# A helical minibinder against an SRPBCC family protein

The target is an SRPBCC family protein from Ignavibacteriota, possibly a single domain of it.

Target sequence: MENGKMFNIKSEQIIKLPIEKVFSFFERPENLSLITPKWLKFNILTPEPLVMKSGAIFDYQIKIFGIPNRWKTLITDYDPPYKFVDEQAKGPYKKWIHTHTFEKIEGGTLVTDNVDYDLYGGAAAKIINEIYIKHSVKSIFTYRSKVLNEILTPELSDSLLVSENQVIVQS

Starting binder, 79 residues: SEEELQEKLDRMIAAMRVEMPILVEQAKKLGKKGEKIVKKFDKEYKKNEKKLKKMSAKKLKKFYKKFSKVKRKIRKLQQ

Modelled complex:
Amino acid sequence: MENGKMFNIKSEQIIKLPIEKVFSFFERPENLSLITPKWLKFNILTPEPLVMKSGAIFDYQIKIFGIPNRWKTLITDYDPPYKFVDEQAKGPYKKWIHTHTFEKIEGGTLVTDNVDYDLYGGAAAKIINEIYIKHSVKSIFTYRSKVLNEILTPELSDSLLVSENQVIVQS
Amino acid sequence: SEEELQEKLDRMIAAMRVEMPILVEQAKKLGKKGEKIVKKFDKEYKKNEKKLKKMSAKKLKKFYKKFSKVKRKIRKLQQ
Repeated sequence: MENGKMFNIKSEQIIKLPIEKVFSFFERPENLSLITPKWLKFNILTPEPLVMKSGAIFDYQIKIFGIPNRWKTLITDYDPPYKFVDEQAKGPYKKWIHTHTFEKIEGGTLVTDNVDYDLYGGAAAKIINEIYIKHSVKSIFTYRSKVLNEILTPELSDSLLVSENQVIVQS
Repeated sequence: SEEELQEKLDRMIAAMRVEMPILVEQAKKLGKKGEKIVKKFDKEYKKNEKKLKKMSAKKLKKFYKKFSKVKRKIRKLQQ
């Protein structure tokens, strides 16, 4: 009955690379772990090889409030080079649906992360979200954007290719 | 701090994984001279690509310096 009460965070970033190269980087979970903040202690438990496809299952571990949490992810949609969707199959959230979309635009690729999530905790869930979860999720995408910008512009240290003002984080 | 070191090492790995396919393509467009510049490192990269996270910090920094040197040579040839 409260399905319309899910929380949402949306993040956008423009990457000045062709869509195929951007998608190829993002579809490898081991690459995403490299651009995830270290405080999350993101650890992939699934043995290699890690193959993205519809029906793929990946096991992770992350820390929430310093407590290790197991996270099982199911890939529910895989449409290269445009889209993949990961959903929490088992983990600390009541629901977690993360849609990754990639759109070819002039001069690059628009990467969009849309996260729909729900929390245990009834009435307290809104407070926990406002104080901690919302900010933690936003900071993951802000960090990711910062790291990608730094990686992609080391030979171009002049300001012409700084893309910090192109990152849009929406809740 | 140890987290800051680990972050920099991860960025080196991510940079190589993003840029290496691009560098190989750029080298091919420059003909035999470009291909010669990247050939030895590209072979070494492909052998180690999936093991970069397991390298010691010293070994990874040395590997990244080789990568950076190849990039500079390709950029100079593109002039």

Helix 1 of the binder supplies most of the starting interface. Its A14, A15 and V18 rest on a hydrophobic patch formed by target F25, L34 and I151, flanked by salt bridges to target K21, K38, K41 and E150. All structures and effects on binding here are computational predictions, not measurements.

## Helix 1 and its charged flanks

The first design changes K to E at position 29, which has no stable contact with the target. Predicted binding is about the same, so the starting design remains the current lead. E29 also stays clear of the target, probably explaining the indifference.

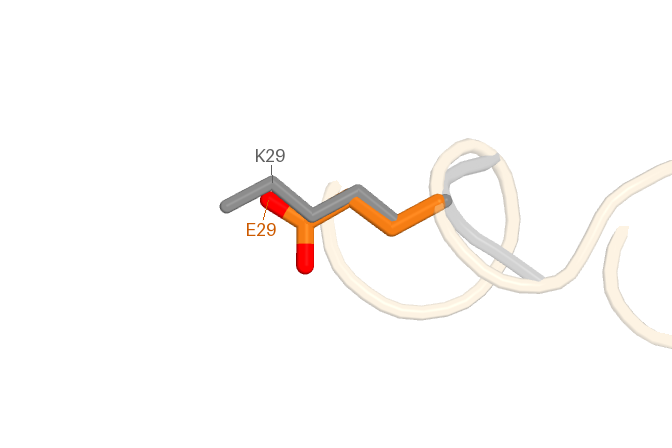
K to E at position 29, old binder overlaid on the new pose, with the old side chain gray, the new one orange and no target residue (blue in other close-ups) near enough to draw. Only one of the repeated predictions is pictured each time, with dashes for its possible hydrogen bonds; the text counts only contacts that most of the models share.

The next design changes E to D at position 7, R to K at 11, I to K at 13 and E to D at 19. E7 touches target K38 and Y143, R11 touches V147 and pairs with E150, I13 meets L34, and E19 grazes I151. The variant is predicted to bind far more loosely. No reliable pose emerges; shorter charged side chains and a lost hydrophobic contact may both contribute.

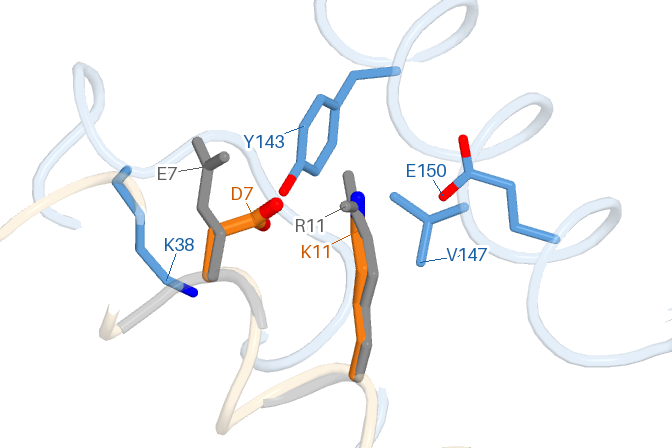
R to K at 11 and E to D at 7, overlaid on the earlier pose with target K38, Y143, V147 and E150.

Another changes E to P at positions 7 and 19, E to A at 25 and K to M at 50. Besides the E7 and E19 contacts, this involves E25's salt bridge with target K21 and K50's glancing contact with target E48. The modelled interaction suffers badly. Placement becomes uncertain, plausibly because prolines disrupt helix 1, though no change is tested alone.

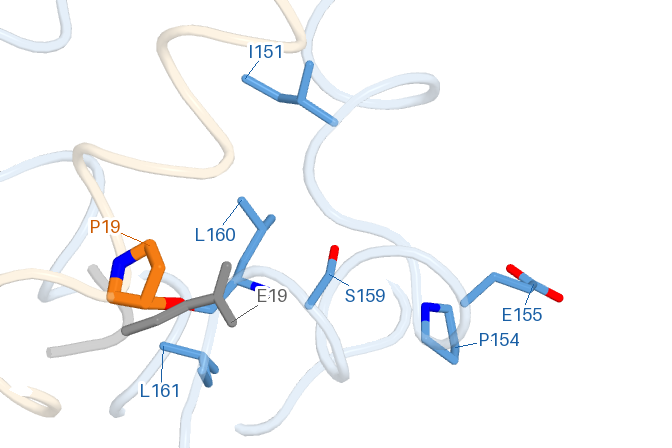
E to P at 19, with target I151, P154, E155, S159, L160 and L161.

D to E at position 10 lengthens a side chain that touches target L34 and forms a salt bridge with K38. This counts as a heavy loss for predicted binding. No dependable pose remains. Since charge is conserved, the fit may depend on aspartate's shorter reach.

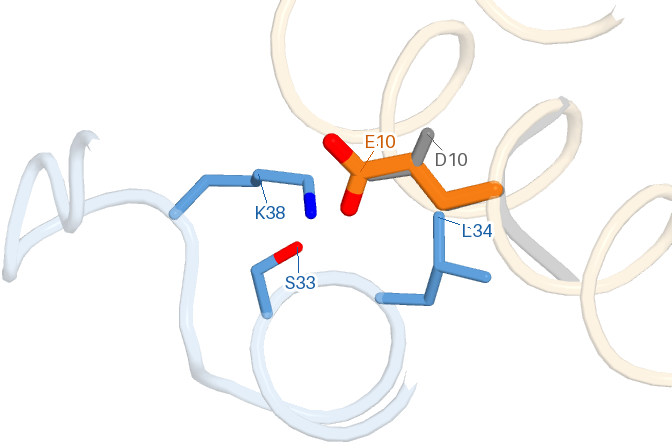
D to E at 10, overlaid on the earlier pose with target S33, L34 and K38.

E to R at position 19 reverses the charge of the residue grazing target I151. Computed binding is severely impaired. The binder has no trustworthy placement, and so slight an original contact does not explain why.

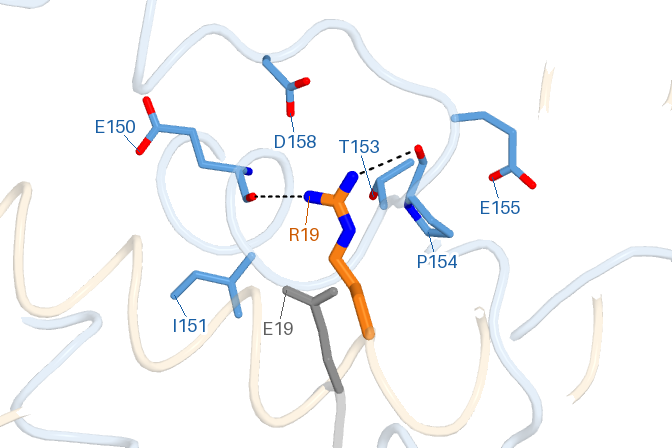
E to R at 19, with target E150, I151, T153, P154, E155 and D158.

## Around target F25 and L34

This design changes E to Q at position 7, I to F at 13, R to I at 17 and I to N at 22. E7 meets target K38 and Y143, I13 and R17 touch L34, and I22 touches L17 and K21. R17 also hydrogen-bonds to target N31, near the like-charged R28. Against the current lead, the prediction is far worse. The pose is unresolved, and blame cannot be divided among the changes.

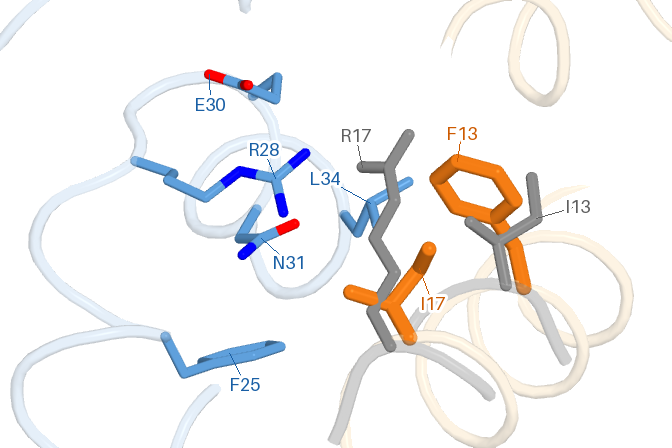
R to I at 17 and I to F at 13, overlaid on the earlier pose with target F25, R28, E30, N31 and L34.

Next come A to L at position 14, A to R at 15, R to K at 17 and E to M at 25. A14 sits on target F25 and L34, A15 on I151, R17 by N31, and E25 pairs with K21. The expected result is looser binding. L14 reaches target F25, I35, L148 and I151, while R15 and K17 keep their predecessors' contacts. However, the pose shifts, and M25 and I22 are both out of touch with target K21. That loss may outweigh the extra hydrophobic packing.

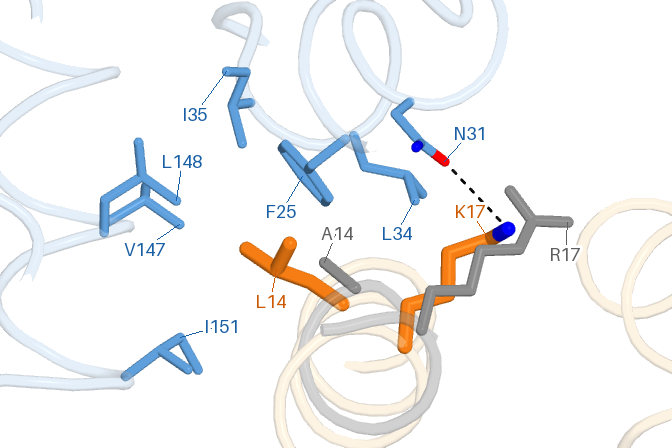
A to L at 14 and R to K at 17, with target F25, N31, L34, I35, V147, L148 and I151.

R to Y at position 17 replaces the residue that bonds to target N31 and lies near R28. The predicted interaction suffers greatly. No credible pose is found. Tyrosine removes a like-charge pairing, but its rigid ring may suit this spot less than a flexible arginine or lysine.

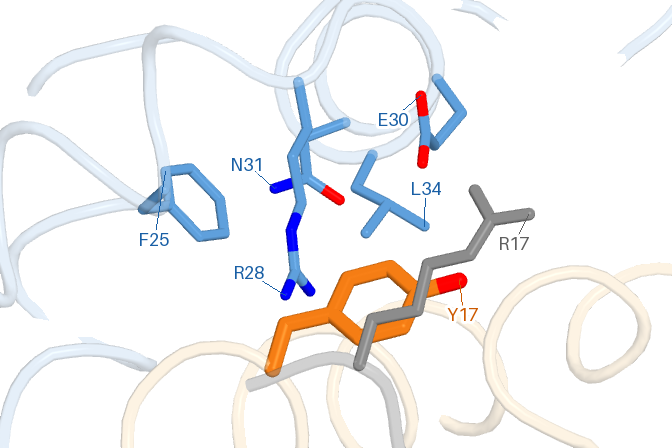
R to Y at 17, with target F25, R28, E30, N31 and L34.

A further design changes D to F at position 10, R to T at 11, E to M at 19 and E to D at 25. D10, R11 and E25 pair with target K38, E150 and K21 respectively, and E19 brushes I151. For modelled binding, this is a major setback. The pose is uncertain, perhaps because the salt bridges along helix 1 are removed or shortened together.

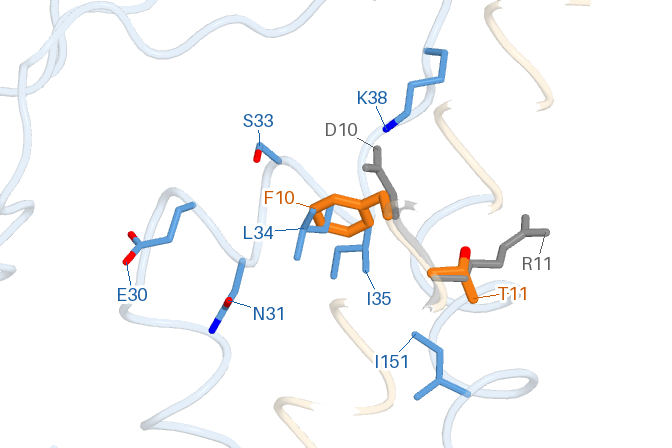
R to T at 11 and D to F at 10, overlaid on the earlier pose with target E30, N31, S33, L34, I35, K38 and I151.

## Binder surface charge and the target's 151–161 stretch

This design combines E to R at position 19, K to E at 28 and 29, and K to S at 53. E19 brushes target I151, K28 and K29 lack stable contacts, and K53 lies near the like-charged target K38. Predicted binding is improved, and this becomes the current lead with all four changes.

R19 hydrogen-bonds to the backbone of target L152, while E28, E29 and S53 make no lasting contact. Binder Q6 and E7 gain contacts with target K38, and V18 with L152. Relieving repulsion near K38 may help. R19 alone was predicted to be very harmful and E29 alone neutral, so the credit belongs to the combination.

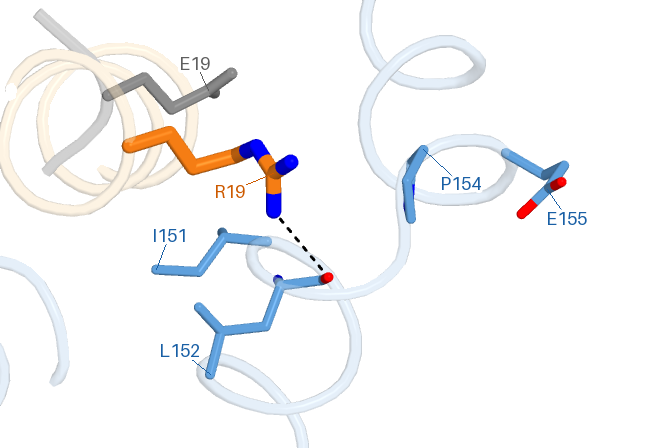
E to R at 19, with target I151, L152, P154 and E155.

R to L at position 75, in helix 3, replaces a residue that touches target P154 and pairs with D158. The computed outcome is far worse than the current lead. L75 lies against target P154, E155 and L156, but the pose shifts and binder E3 and Q6 lose their hold around target K38 and K41. This acidic stretch probably favors a positive charge at 75.

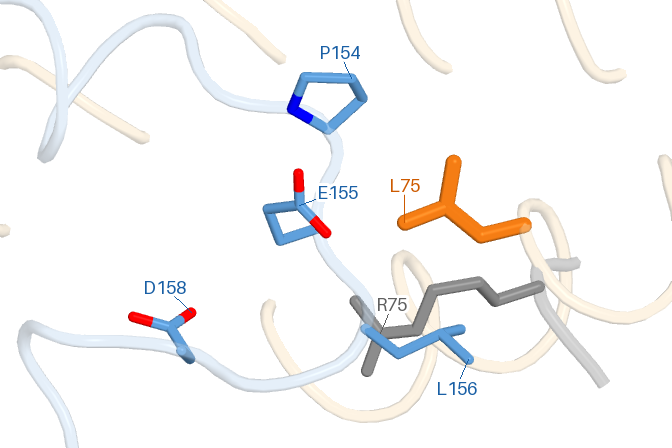
R to L at 75, with target P154, E155, L156 and D158.

## The hydrophobic patch and helix 3

A to Q at position 14 alters the small residue resting on target F25 and L34. Binding is predicted to be much looser. No convincing pose results, likely because a larger, polar side chain fits poorly against this hydrophobic surface.

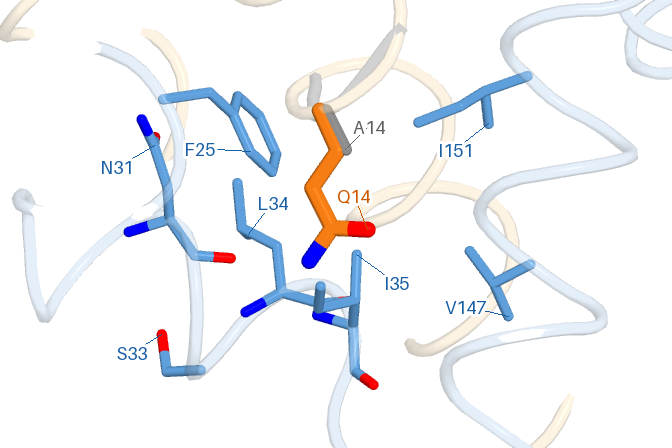
A to Q at 14, overlaid on the earlier pose with target F25, N31, S33, L34, I35, V147 and I151.

Another design changes A to R at position 14, E to R at 25, Y to R at 64 and S to N at 68. A14 rests on the patch and E25 pairs with target K21. Y64 hydrogen-bonds to target S157 and touches L160 and L161, while S68 skims D158 and L161. The modelled interaction suffers severely. Placement is unreliable; charges against hydrophobic surfaces and repulsion from K21 are both plausible causes.

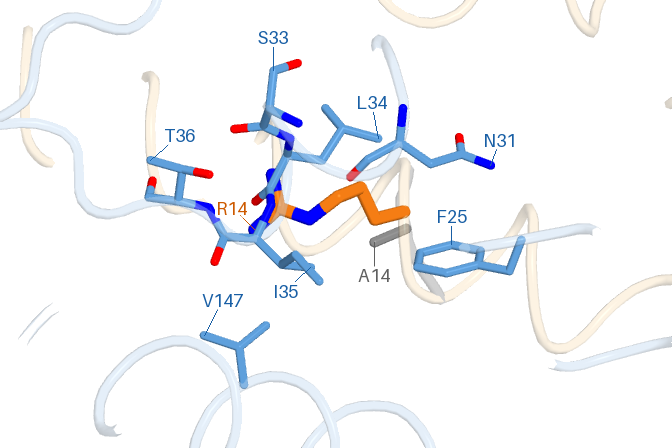
A to R at 14, overlaid on the earlier pose with target F25, N31, S33, L34, I35, T36 and V147.

K to L at position 71 replaces a residue that hydrogen-bonds to target S157 and pairs with D158. This is a win for predicted binding, and L71 joins the current lead. It nestles against target P154 and E155, and in a shifted pose binder A14 reaches target I151 and R19 reaches L17.

Leucine likely suits the proline's nonpolar ring. Binder E3 and Q6 lose their contacts and R11 nears the like-charged target K146, just as with L75, so those effects alone cannot explain either outcome.

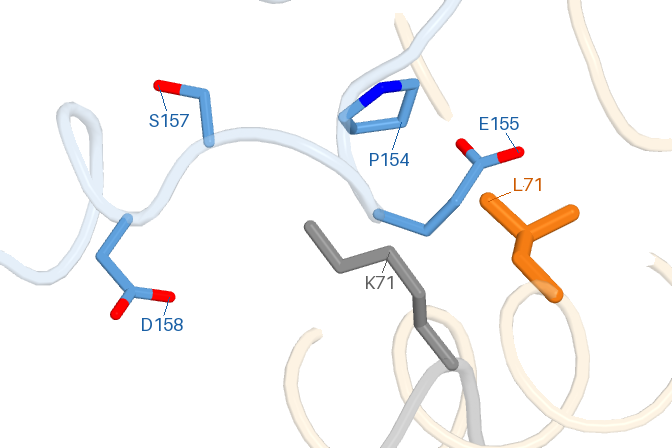
K to L at 71, with target P154, E155, S157 and D158.

The following design changes M to N at position 12, Y to H at 64, R to F at 72 and R to N at 75. M12 touches target L160, Y64 covers P154, L160 and L161, and R72 meets E155. R75 pairs with target E155, touches L156 and bonds to the K16 backbone. Computed binding is sharply impaired. The pose shifts, N12, H64 and F72 lose contact, N75 touches only E155, and binder K8 and R11 leave L160. Lost packing and charge pairing probably both matter.

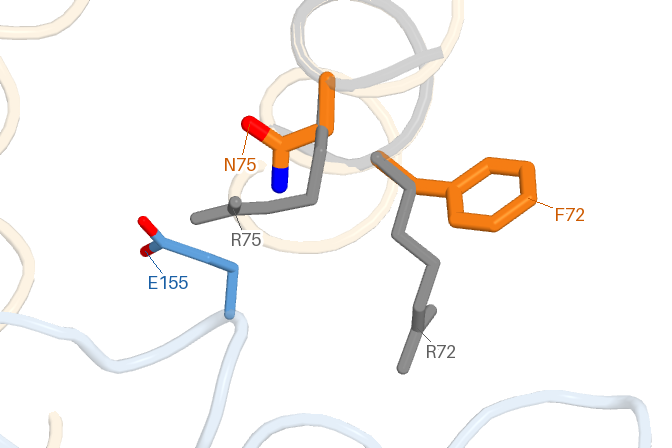
R to N at 75 and R to F at 72, old binder overlaid on the new pose with target E155.

## What the target wants

The best design carries R19, E28, E29, S53 and L71. It is predicted to bind far better than the start, with a confidently modelled interface.

Final sequence: SEEELQEKLDRMIAAMRVRMPILVEQAEELGKKGEKIVKKFDKEYKKNEKKLSKMSAKKLKKFYKKFSKVLRKIRKLQQ

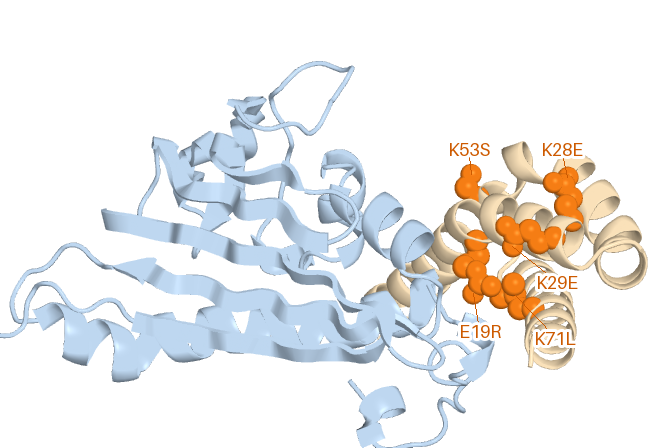
The final complex, with the target pale blue, the binder pale orange and side chains that differ from the start as orange spheres.

The predictions favor a compact nonpolar face at binder A14, A15 and V18 against target F25 and I151. A second surface, binder M12, Y64, F67 and L71, covers target P154, L160 and L161; of these, only leucine at 71 is supported by a single change.

Around these surfaces, the favored design pairs binder R11 with target E150, E25 with K21, and R19 and R75 with E155. R19 is supported only alongside the changes at 28, 29 and 53.

The predictions argue against polar bulk at 14, leucine at 75 and probably prolines within the contact face of helix 1. In the starting pose they also disfavor glutamate at 10 and tyrosine at 17, so even a conservative or repulsion-relieving change deserves its own test.